# Mutations in a minibinder against L-rhamnose mutarotase

Target sequence: MKRFCLALDLRPDPLLQEQYVRYHQHVWPEVQQSLRDAGVQDMEIYKLGDRLFMIMDVSDDFTFERKARMDAGNPKVQEWEAMMGRFQNVSADDDPYSRWQSMDRVFQLDSQSD

Starting binder sequence: PTEKEVLLSLVFVERGEDSELYKRAQNAKNREELIEVFKELIKGLDPEFAAFAKDEVKEKNIDFQ

A model of the two together, with the target as the first chain:
Amino acid sequence: MKRFCLALDLRPDPLLQEQYVRYHQHVWPEVQQSLRDAGVQDMEIYKLGDRLFMIMDVSDDFTFERKARMDAGNPKVQEWEAMMGRFQNVSADDDPYSRWQSMDRVFQLDSQSD
Amino acid sequence: PTEKEVLLSLVFVERGEDSELYKRAQNAKNREELIEVFKELIKGLDPEFAAFAKDEVKEKNIDFQ
Repeated sequence: MKRFCLALDLRPDPLLQEQYVRYHQHVWPEVQQSLRDAGVQDMEIYKLGDRLFMIMDVSDDFTFERKARMDAGNPKVQEWEAMMGRFQNVSADDDPYSRWQSMDRVFQLDSQSD
Repeated sequence: PTEKEVLLSLVFVERGEDSELYKRAQNAKNREELIEVFKELIKGLDPEFAAFAKDEVKEKNIDFQ
């Protein structure tokens, strides 16, 4: 199992940010299934002001490249990601799958075999 | 936030700012035109997202019925 931590900023529009949070109370079932099919075992998104923080626990064979290929062939995921892009503080030219920036782990308490 | 601002945000998220519906909302000159835009938005949404849009306006004390 691998863990990734990623960050992304929302547009600084309070109405859009409220809607972003509410949309994540009802994430499309097709989007949820696409995450499981790609090897995502758990995902949480946290918000602090304009900034989002995502934690992903994934299978050992997971790669962002494979997920991107699977998403490119999934019209429902493409529709969801286009909608999410309207909330996010990103350029229209940015690759949707590179908008989330990976974070470096600077400390881990249990660095032994556990 | 005004009724128009709330409607514009909902249409922006669902259709984008280049959509015909967004332009209609921007150009609306009275409350009746805003209501027509909202009804058109709801008509094109799956029931769960129609309910979301209705709840959003209700939380802002807006009556587009």

Every structure and binding effect described here is a computed prediction, not a measurement.

## E59H

With E59H in place, the binder is predicted to match the baseline, the best design so far. The binder's E59, on helix 4, forms a salt bridge with target R22, whereas histidine only grazes that arginine. The bridge appears dispensable, and the baseline is unchanged.

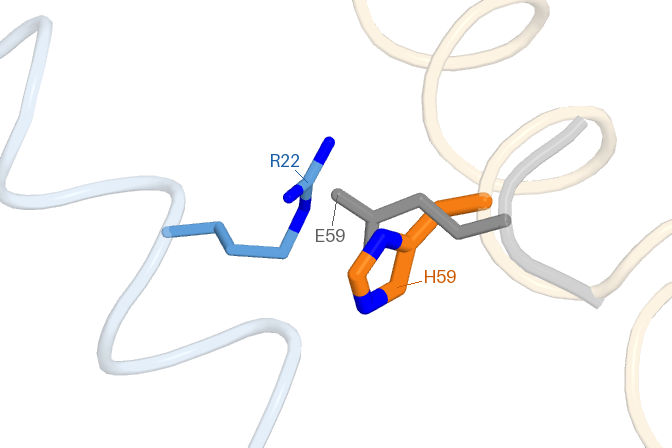
E59H beside target R22, with the old side chain in gray, the new one in orange and target residues in blue. Each close-up shows one of several predicted models, with close polar atoms joined by dashes; the text counts only contacts that most of the models share.

## F12K/D46E/E59K

Relative to the baseline, F12K/D46E/E59K makes a poorer predicted binder. In the baseline, F12 on helix 1 rests against target L16 and R86, loop residue D46 lies at the fringe of target K76, and E59 pairs with R22. The mutant has no reliable pose. Both lysines would bring positive charge near target arginines, but no single mutation can be blamed, and none is kept.

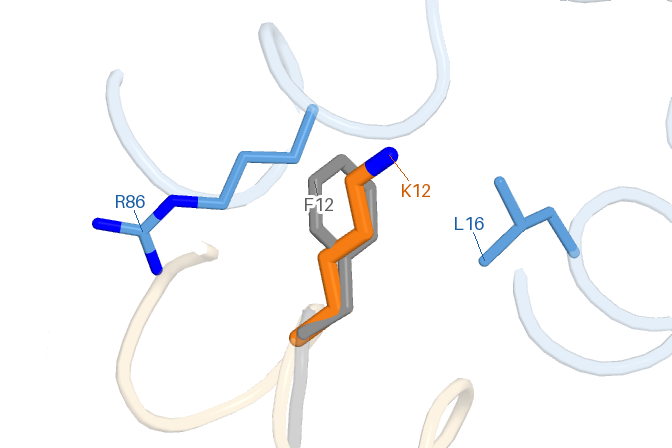
F12K near target L16 and R86, with the mutant laid onto the earlier pose.

## F49P

The thing to know about F49P is that it weakens the modelled interaction. The binder's F49, on helix 4, lies against the aromatic rings of target Y23 and W28, and the proline mutant cannot be placed with confidence. This baseline may depend on the large ring for its hold, so F49 stays.

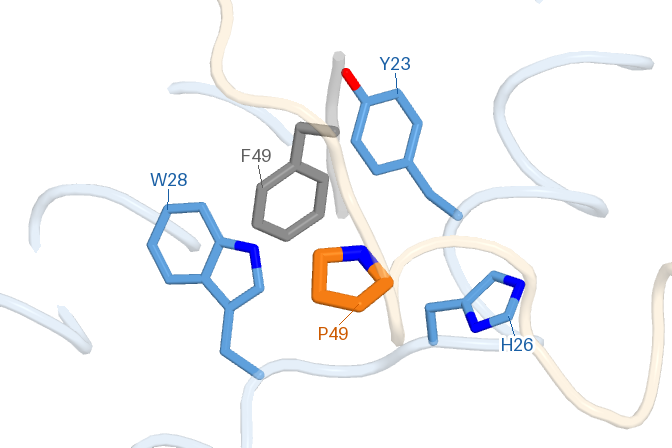
F49P near target Y23, H26 and W28, with the mutant laid onto the earlier pose.

## E14Q

For E14Q, the prediction is enhanced binding. On helix 1, glutamate and glutamine alike hydrogen-bond to target Y23 and make a backbone hydrogen bond with target R86, so the contacts do not explain the gain. Possibly a neutral side chain is easier to shield from water here than a charged one. E14Q enters the baseline.

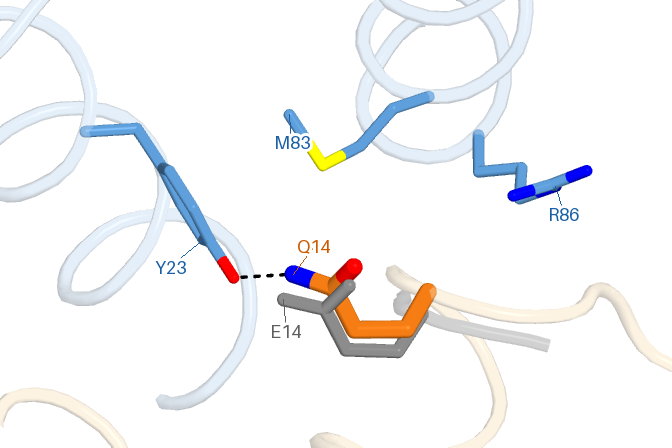
E14Q with target Y23, M83 and R86.

## E5Q/L10A/R15W

What E5Q/L10A/R15W does to predicted binding is reduce it. The three original residues, all on helix 1, only brush the target: E5 at L15, L10 at Q19 and R15 at R86. The mutant has no dependable pose, and such light contacts do not tell us why. The baseline stands.

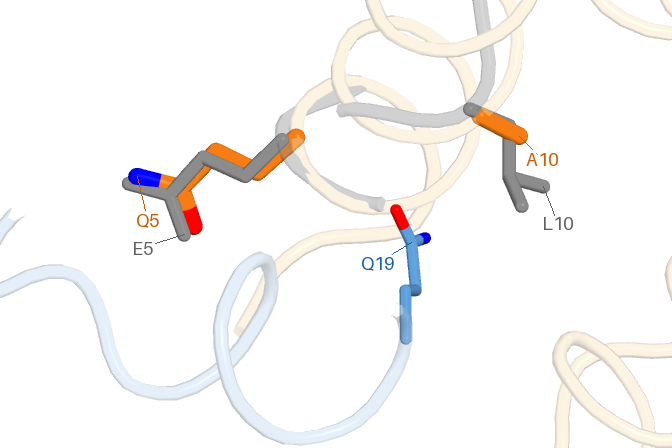
E5Q and L10A near target Q19.

## E5M/S9H/R15E

With E5M/S9H/R15E, the computed interaction is undermined. Binder positions 5 and 15 remain marginal. The visible change is at S9, which packs against target L15 and hydrogen-bonds to Q19. Histidine instead bonds to target D13 and lies against L15 and L16. Losing the Q19 bond may matter, although the mutations are not separated. All three are dropped.

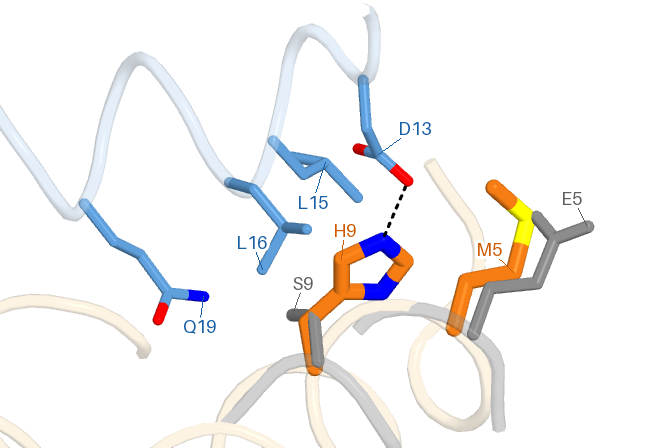
S9H and E5M with target D13, L15, L16 and Q19.

## P1G

With P1G in place, the binder is expected to perform like the baseline. The terminal proline leans on target L15, while glycine makes no lasting contact. Elsewhere, binder D55 gains a salt bridge with target R22. Either the proline contributes little or the changes offset each other. P1 is retained.

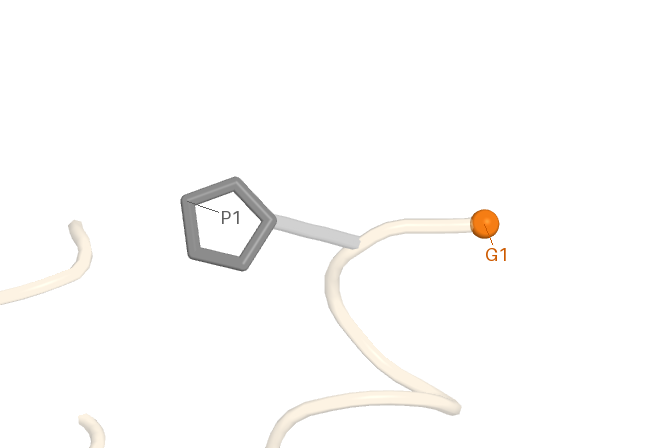
P1G with the old binder laid onto the new pose and no target residue close enough to draw.

## V13M

Relative to the baseline, V13M makes a far poorer predicted binder. V13, on helix 1, nestles among target Y23, M83 and F87 and makes a backbone hydrogen bond with R86. With methionine, no convincing pose emerges. Both side chains are hydrophobic, so shape is the likely issue: the site seems to accept a short, branched group but not a longer chain. Valine stays.

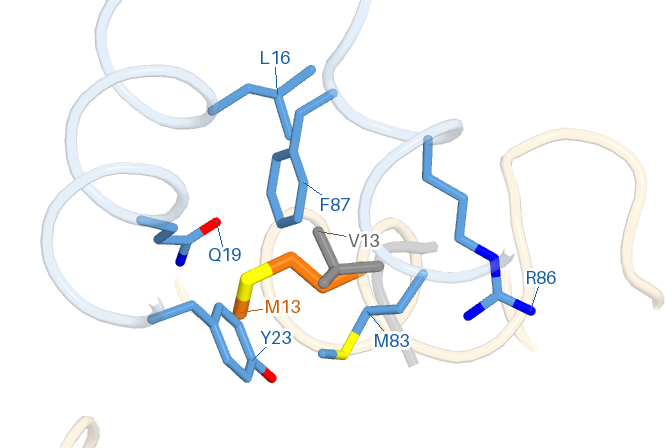
V13M with target L16, Q19, Y23, M83, R86 and F87.

## R15Q

R15Q leaves the modelled interaction essentially alone. Arginine and glutamine at this helix 1 position both just skim target R86. Removing a positive charge near that arginine might seem helpful, but the contact is probably too slight to count. The baseline keeps R15.

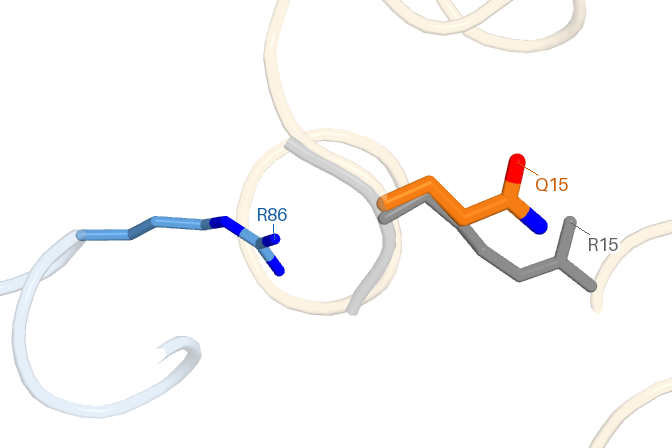
R15Q beside target R86.

## V6E

For V6E, the prediction is reduced binding. V6, on helix 1, makes only glancing contact with target L15, yet the glutamate mutant lacks a reliable pose. A carboxylate may be unwelcome beside this leucine, or it may disturb the binder's own packing. The mutation is set aside.

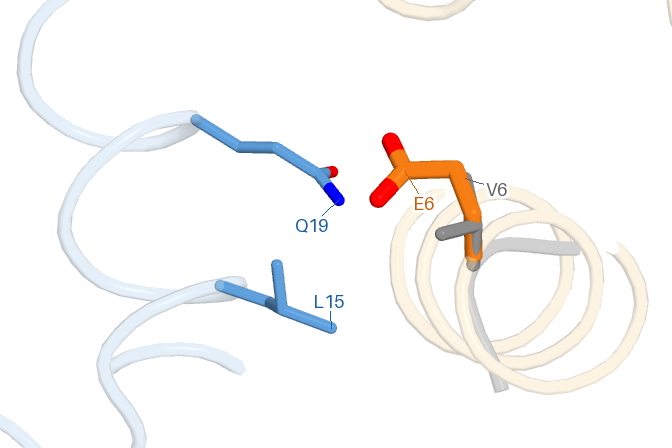
V6E near target L15 and Q19.

## R15E/E56F/K60H

What R15E/E56F/K60H does to predicted binding is improve it greatly. Binder position 15 still hardly reaches target R86. On helix 4, E56 forms a salt bridge with target R22 but also sits near the like-charged E18. Phenylalanine removes that repulsion and spreads across target L15, E18, Q19 and R22. At position 60, histidine replaces the lysine's salt bridge to E18 with a hydrogen bond. Binder S9 and F12 also gain backbone hydrogen bonds to target Q19 and R86, respectively.

Polar residues such as glutamine and arginine have hydrocarbon stems on which a ring can rest, which makes F56 a plausible contributor. The credit nevertheless belongs to the set, and all three mutations enter the baseline.

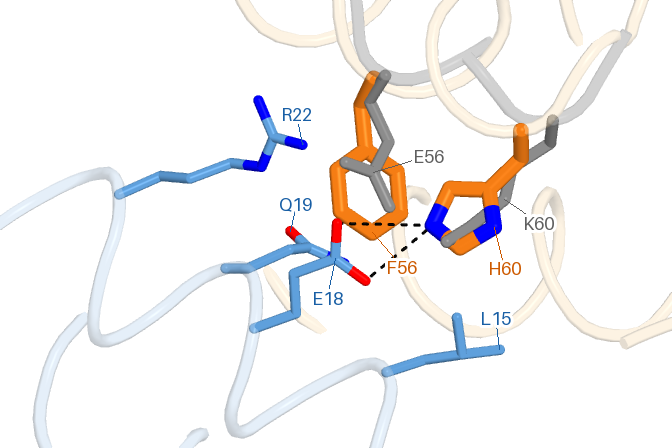
E56F and K60H with target L15, E18, Q19 and R22.

## E48H

With E48H, the computed interaction is neither reinforced nor undermined. E48, on helix 4, scarcely meets target W28, while histidine settles against it. The added ring contact brings no clear benefit, and E48 remains.

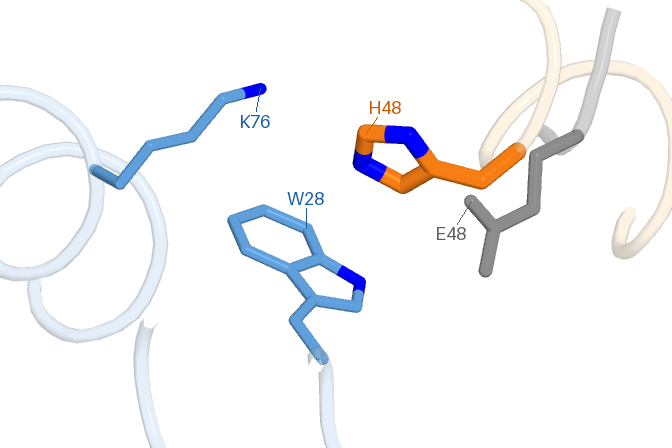
E48H with target W28 and K76.

## F49P

With F49P in place, the binder is predicted to outperform the current baseline. F49 here contacts target Y23, W28 and M83, and proline keeps only W28. Other binder residues adjust: Q14 now packs against M83, E48 against W28, and D46 forms a salt bridge with target K76. Binder F12 loses its contact with target R11 and its backbone bond to R86.

The same mutation lowered predicted binding earlier, before positions 14, 15, 56 and 60 changed. Perhaps the interface is now secure enough to give up the large ring and let neighboring residues move in. A mutation's effect depends on its background, and this time F49P is carried forward.

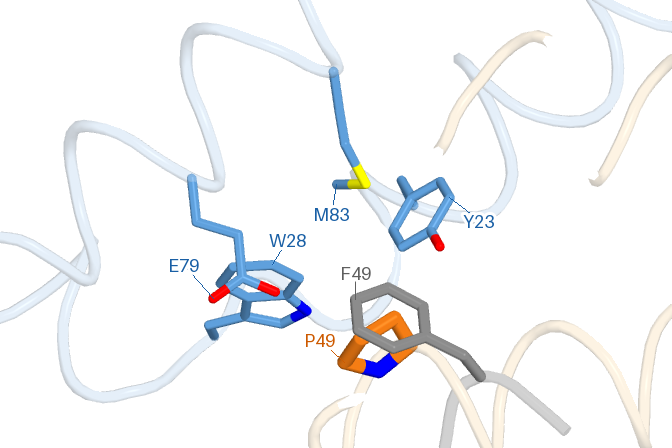
F49P with target Y23, W28, E79 and M83.

## E15M

Relative to the baseline, E15M makes an equivalent predicted binder. Methionine, like glutamate, stays at the edge of target R86, while binder F12 regains contact with target R11. Together with R15Q, this suggests that charge matters little at binder position 15. E15 is kept.

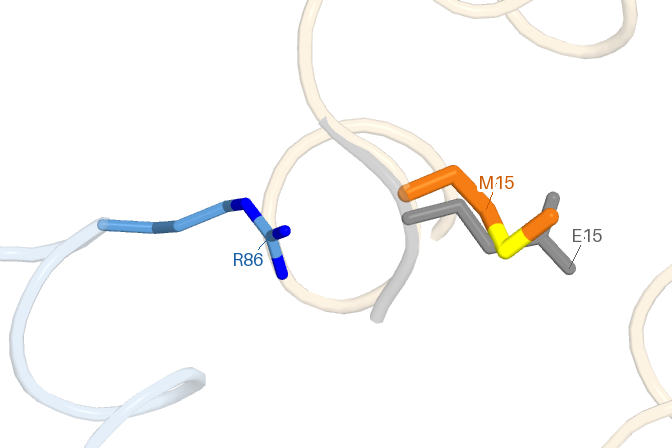
E15M beside target R86.

## V6L/Q14V/E48G

V6L/Q14V/E48G weakens the modelled interaction. Binder V6 now packs against target L15, and leucine makes lighter contact. Valine at 14 keeps the backbone bond to target R86 but loses the Y23 hydrogen bond and the M83 contact. Glycine at 48 gives up packing on target W28 and a salt bridge to K76, along with an unfavorable approach to E30.

Binder V13 gains contact with Y23, and D46 no longer sits near target E79. The lost contacts, or glycine's tendency to loosen helices, may outweigh these changes. None of the mutations is kept.

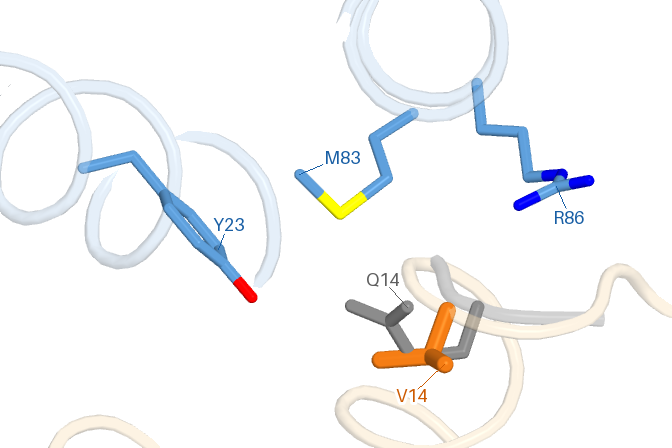
Q14V with target Y23, M83 and R86.

## E15M/E48M/A53L

For E15M/E48M/A53L, the prediction is no real change in binding. Binder position 15 stays peripheral. Methionine at 48 trades the K76 salt bridge and the nearby charge of E30 for packing along target H26, W28 and P29. Leucine at 53, on helix 4, just reaches target Y23, where alanine has no steady contact. Binder L10 gains contact with target Q19, while Q14 loses M83. The gains and losses may cancel, and the baseline stands.

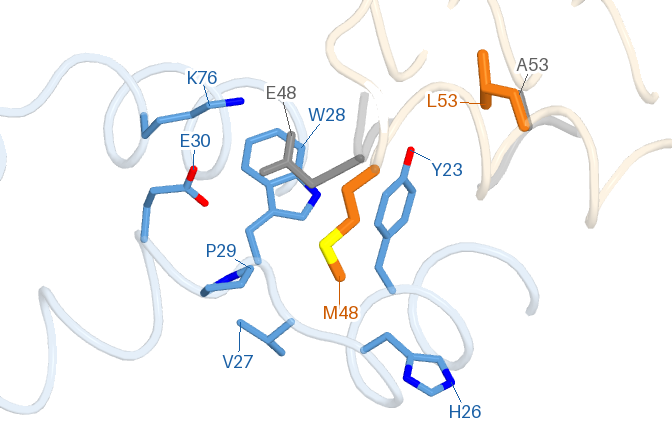
E48M and A53L with target Y23, H26, V27, W28, P29, E30 and K76.

## G16W

What G16W does to predicted binding is lower it. In the loop after helix 1, glycine barely meets target R86. Tryptophan packs against it, and binder F12 picks up target R11. However, binder V13 loses its backbone bond to R86, and Q14 loses both Y23 and M83. The bulky ring seems to unseat the end of the helix, so G16 stays.

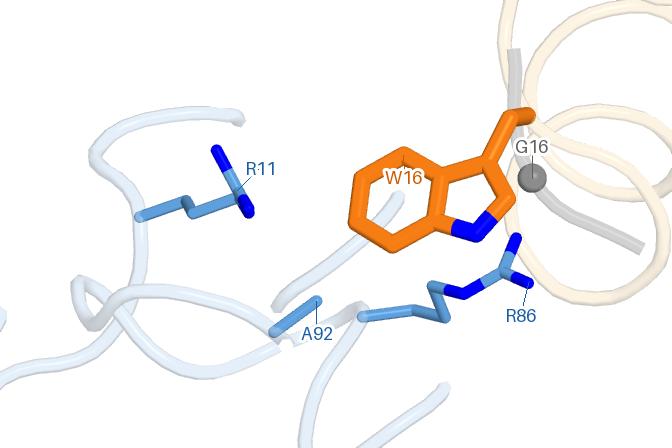
G16W with target R11, R86 and A92.

## F12D

With F12D, the computed strength of the interaction is about the same. Phenylalanine packs against target L16 and R86, whereas aspartate forms a salt bridge with target R11. Binder E17 also pairs with R11, and Q14 loses contact with M83. Charge pairing apparently substitutes for packing here. The baseline keeps F12.

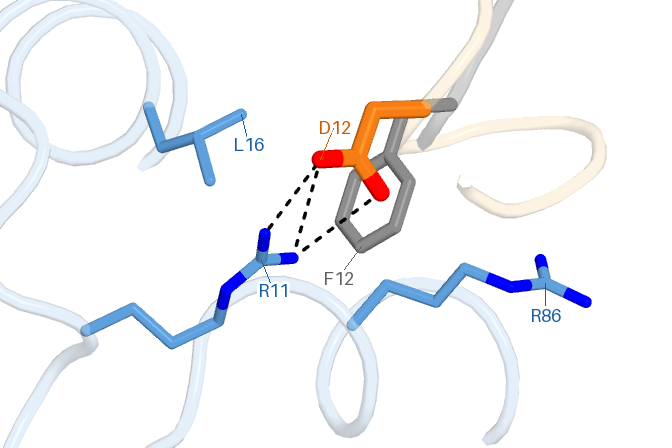
F12D with target R11, L16 and R86.

## Q14V

With Q14V alone in place, the binder is predicted to match the baseline. Valine gives up the hydrogen bond to target Y23 and the packing on M83 but retains the backbone bond to R86. Both neutral side chains therefore serve, consistent with E14Q helping by removing a charge. The decline of V6L/Q14V/E48G probably involves the other two mutations or their combination with this one. Q14 remains.

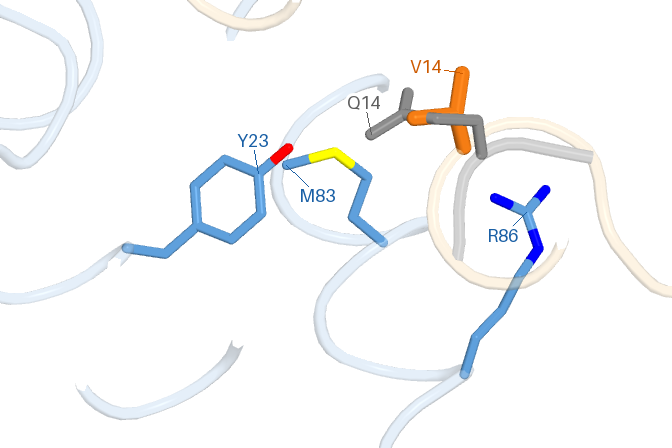
Q14V with target Y23, M83 and R86.

## The resulting design

The best design carries E14Q/R15E/F49P/E56F/K60H. It has a confidently modelled interface and is predicted to bind far better than the starting binder.

Final binder sequence: PTEKEVLLSLVFVQEGEDSELYKRAQNAKNREELIEVFKELIKGLDPEPAAFAKDFVKEHNIDFQ

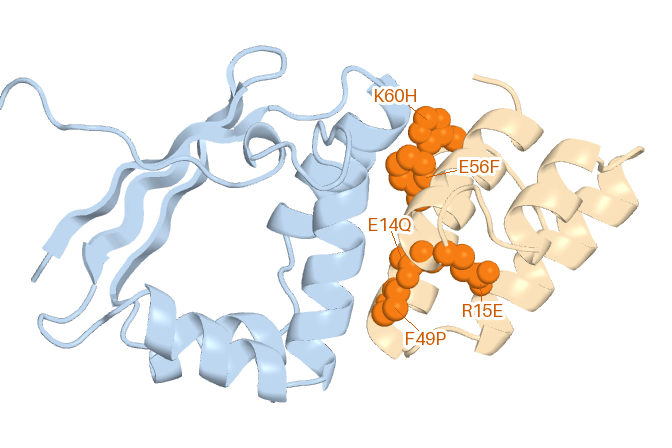
The whole final complex, with the target in pale blue, the binder in pale orange and the side chains that differ from the start as orange spheres.

## What the target wants from a binder

On binder helix 1, the predictions favor a compact hydrophobic residue at 13, valine against target M83 and F87, and a neutral residue at 14. Both make backbone bonds with target R86. V6 and the small, polar S9 cover target L15, with S9 also bonding to Q19. Position 12 accepts either a ring against target L16 and R86 or an acid paired with R11, and position 15 is permissive.

On helix 4, the favored design lays F52 and F56 across the target surface around Q19 and R22, with H60 bonding to target E18, although none of these three is tested alone. Proline at 49 is favored against target W28, but only in the later background. Nearby, binder D46 and E48 pair with target K76, though position 48 tolerates other side chains.

The predictions argue against methionine at binder position 13, glutamate at 6 or 14, and tryptophan in place of G16. They also caution against adding contacts for their own sake, since a new one may displace others that matter more.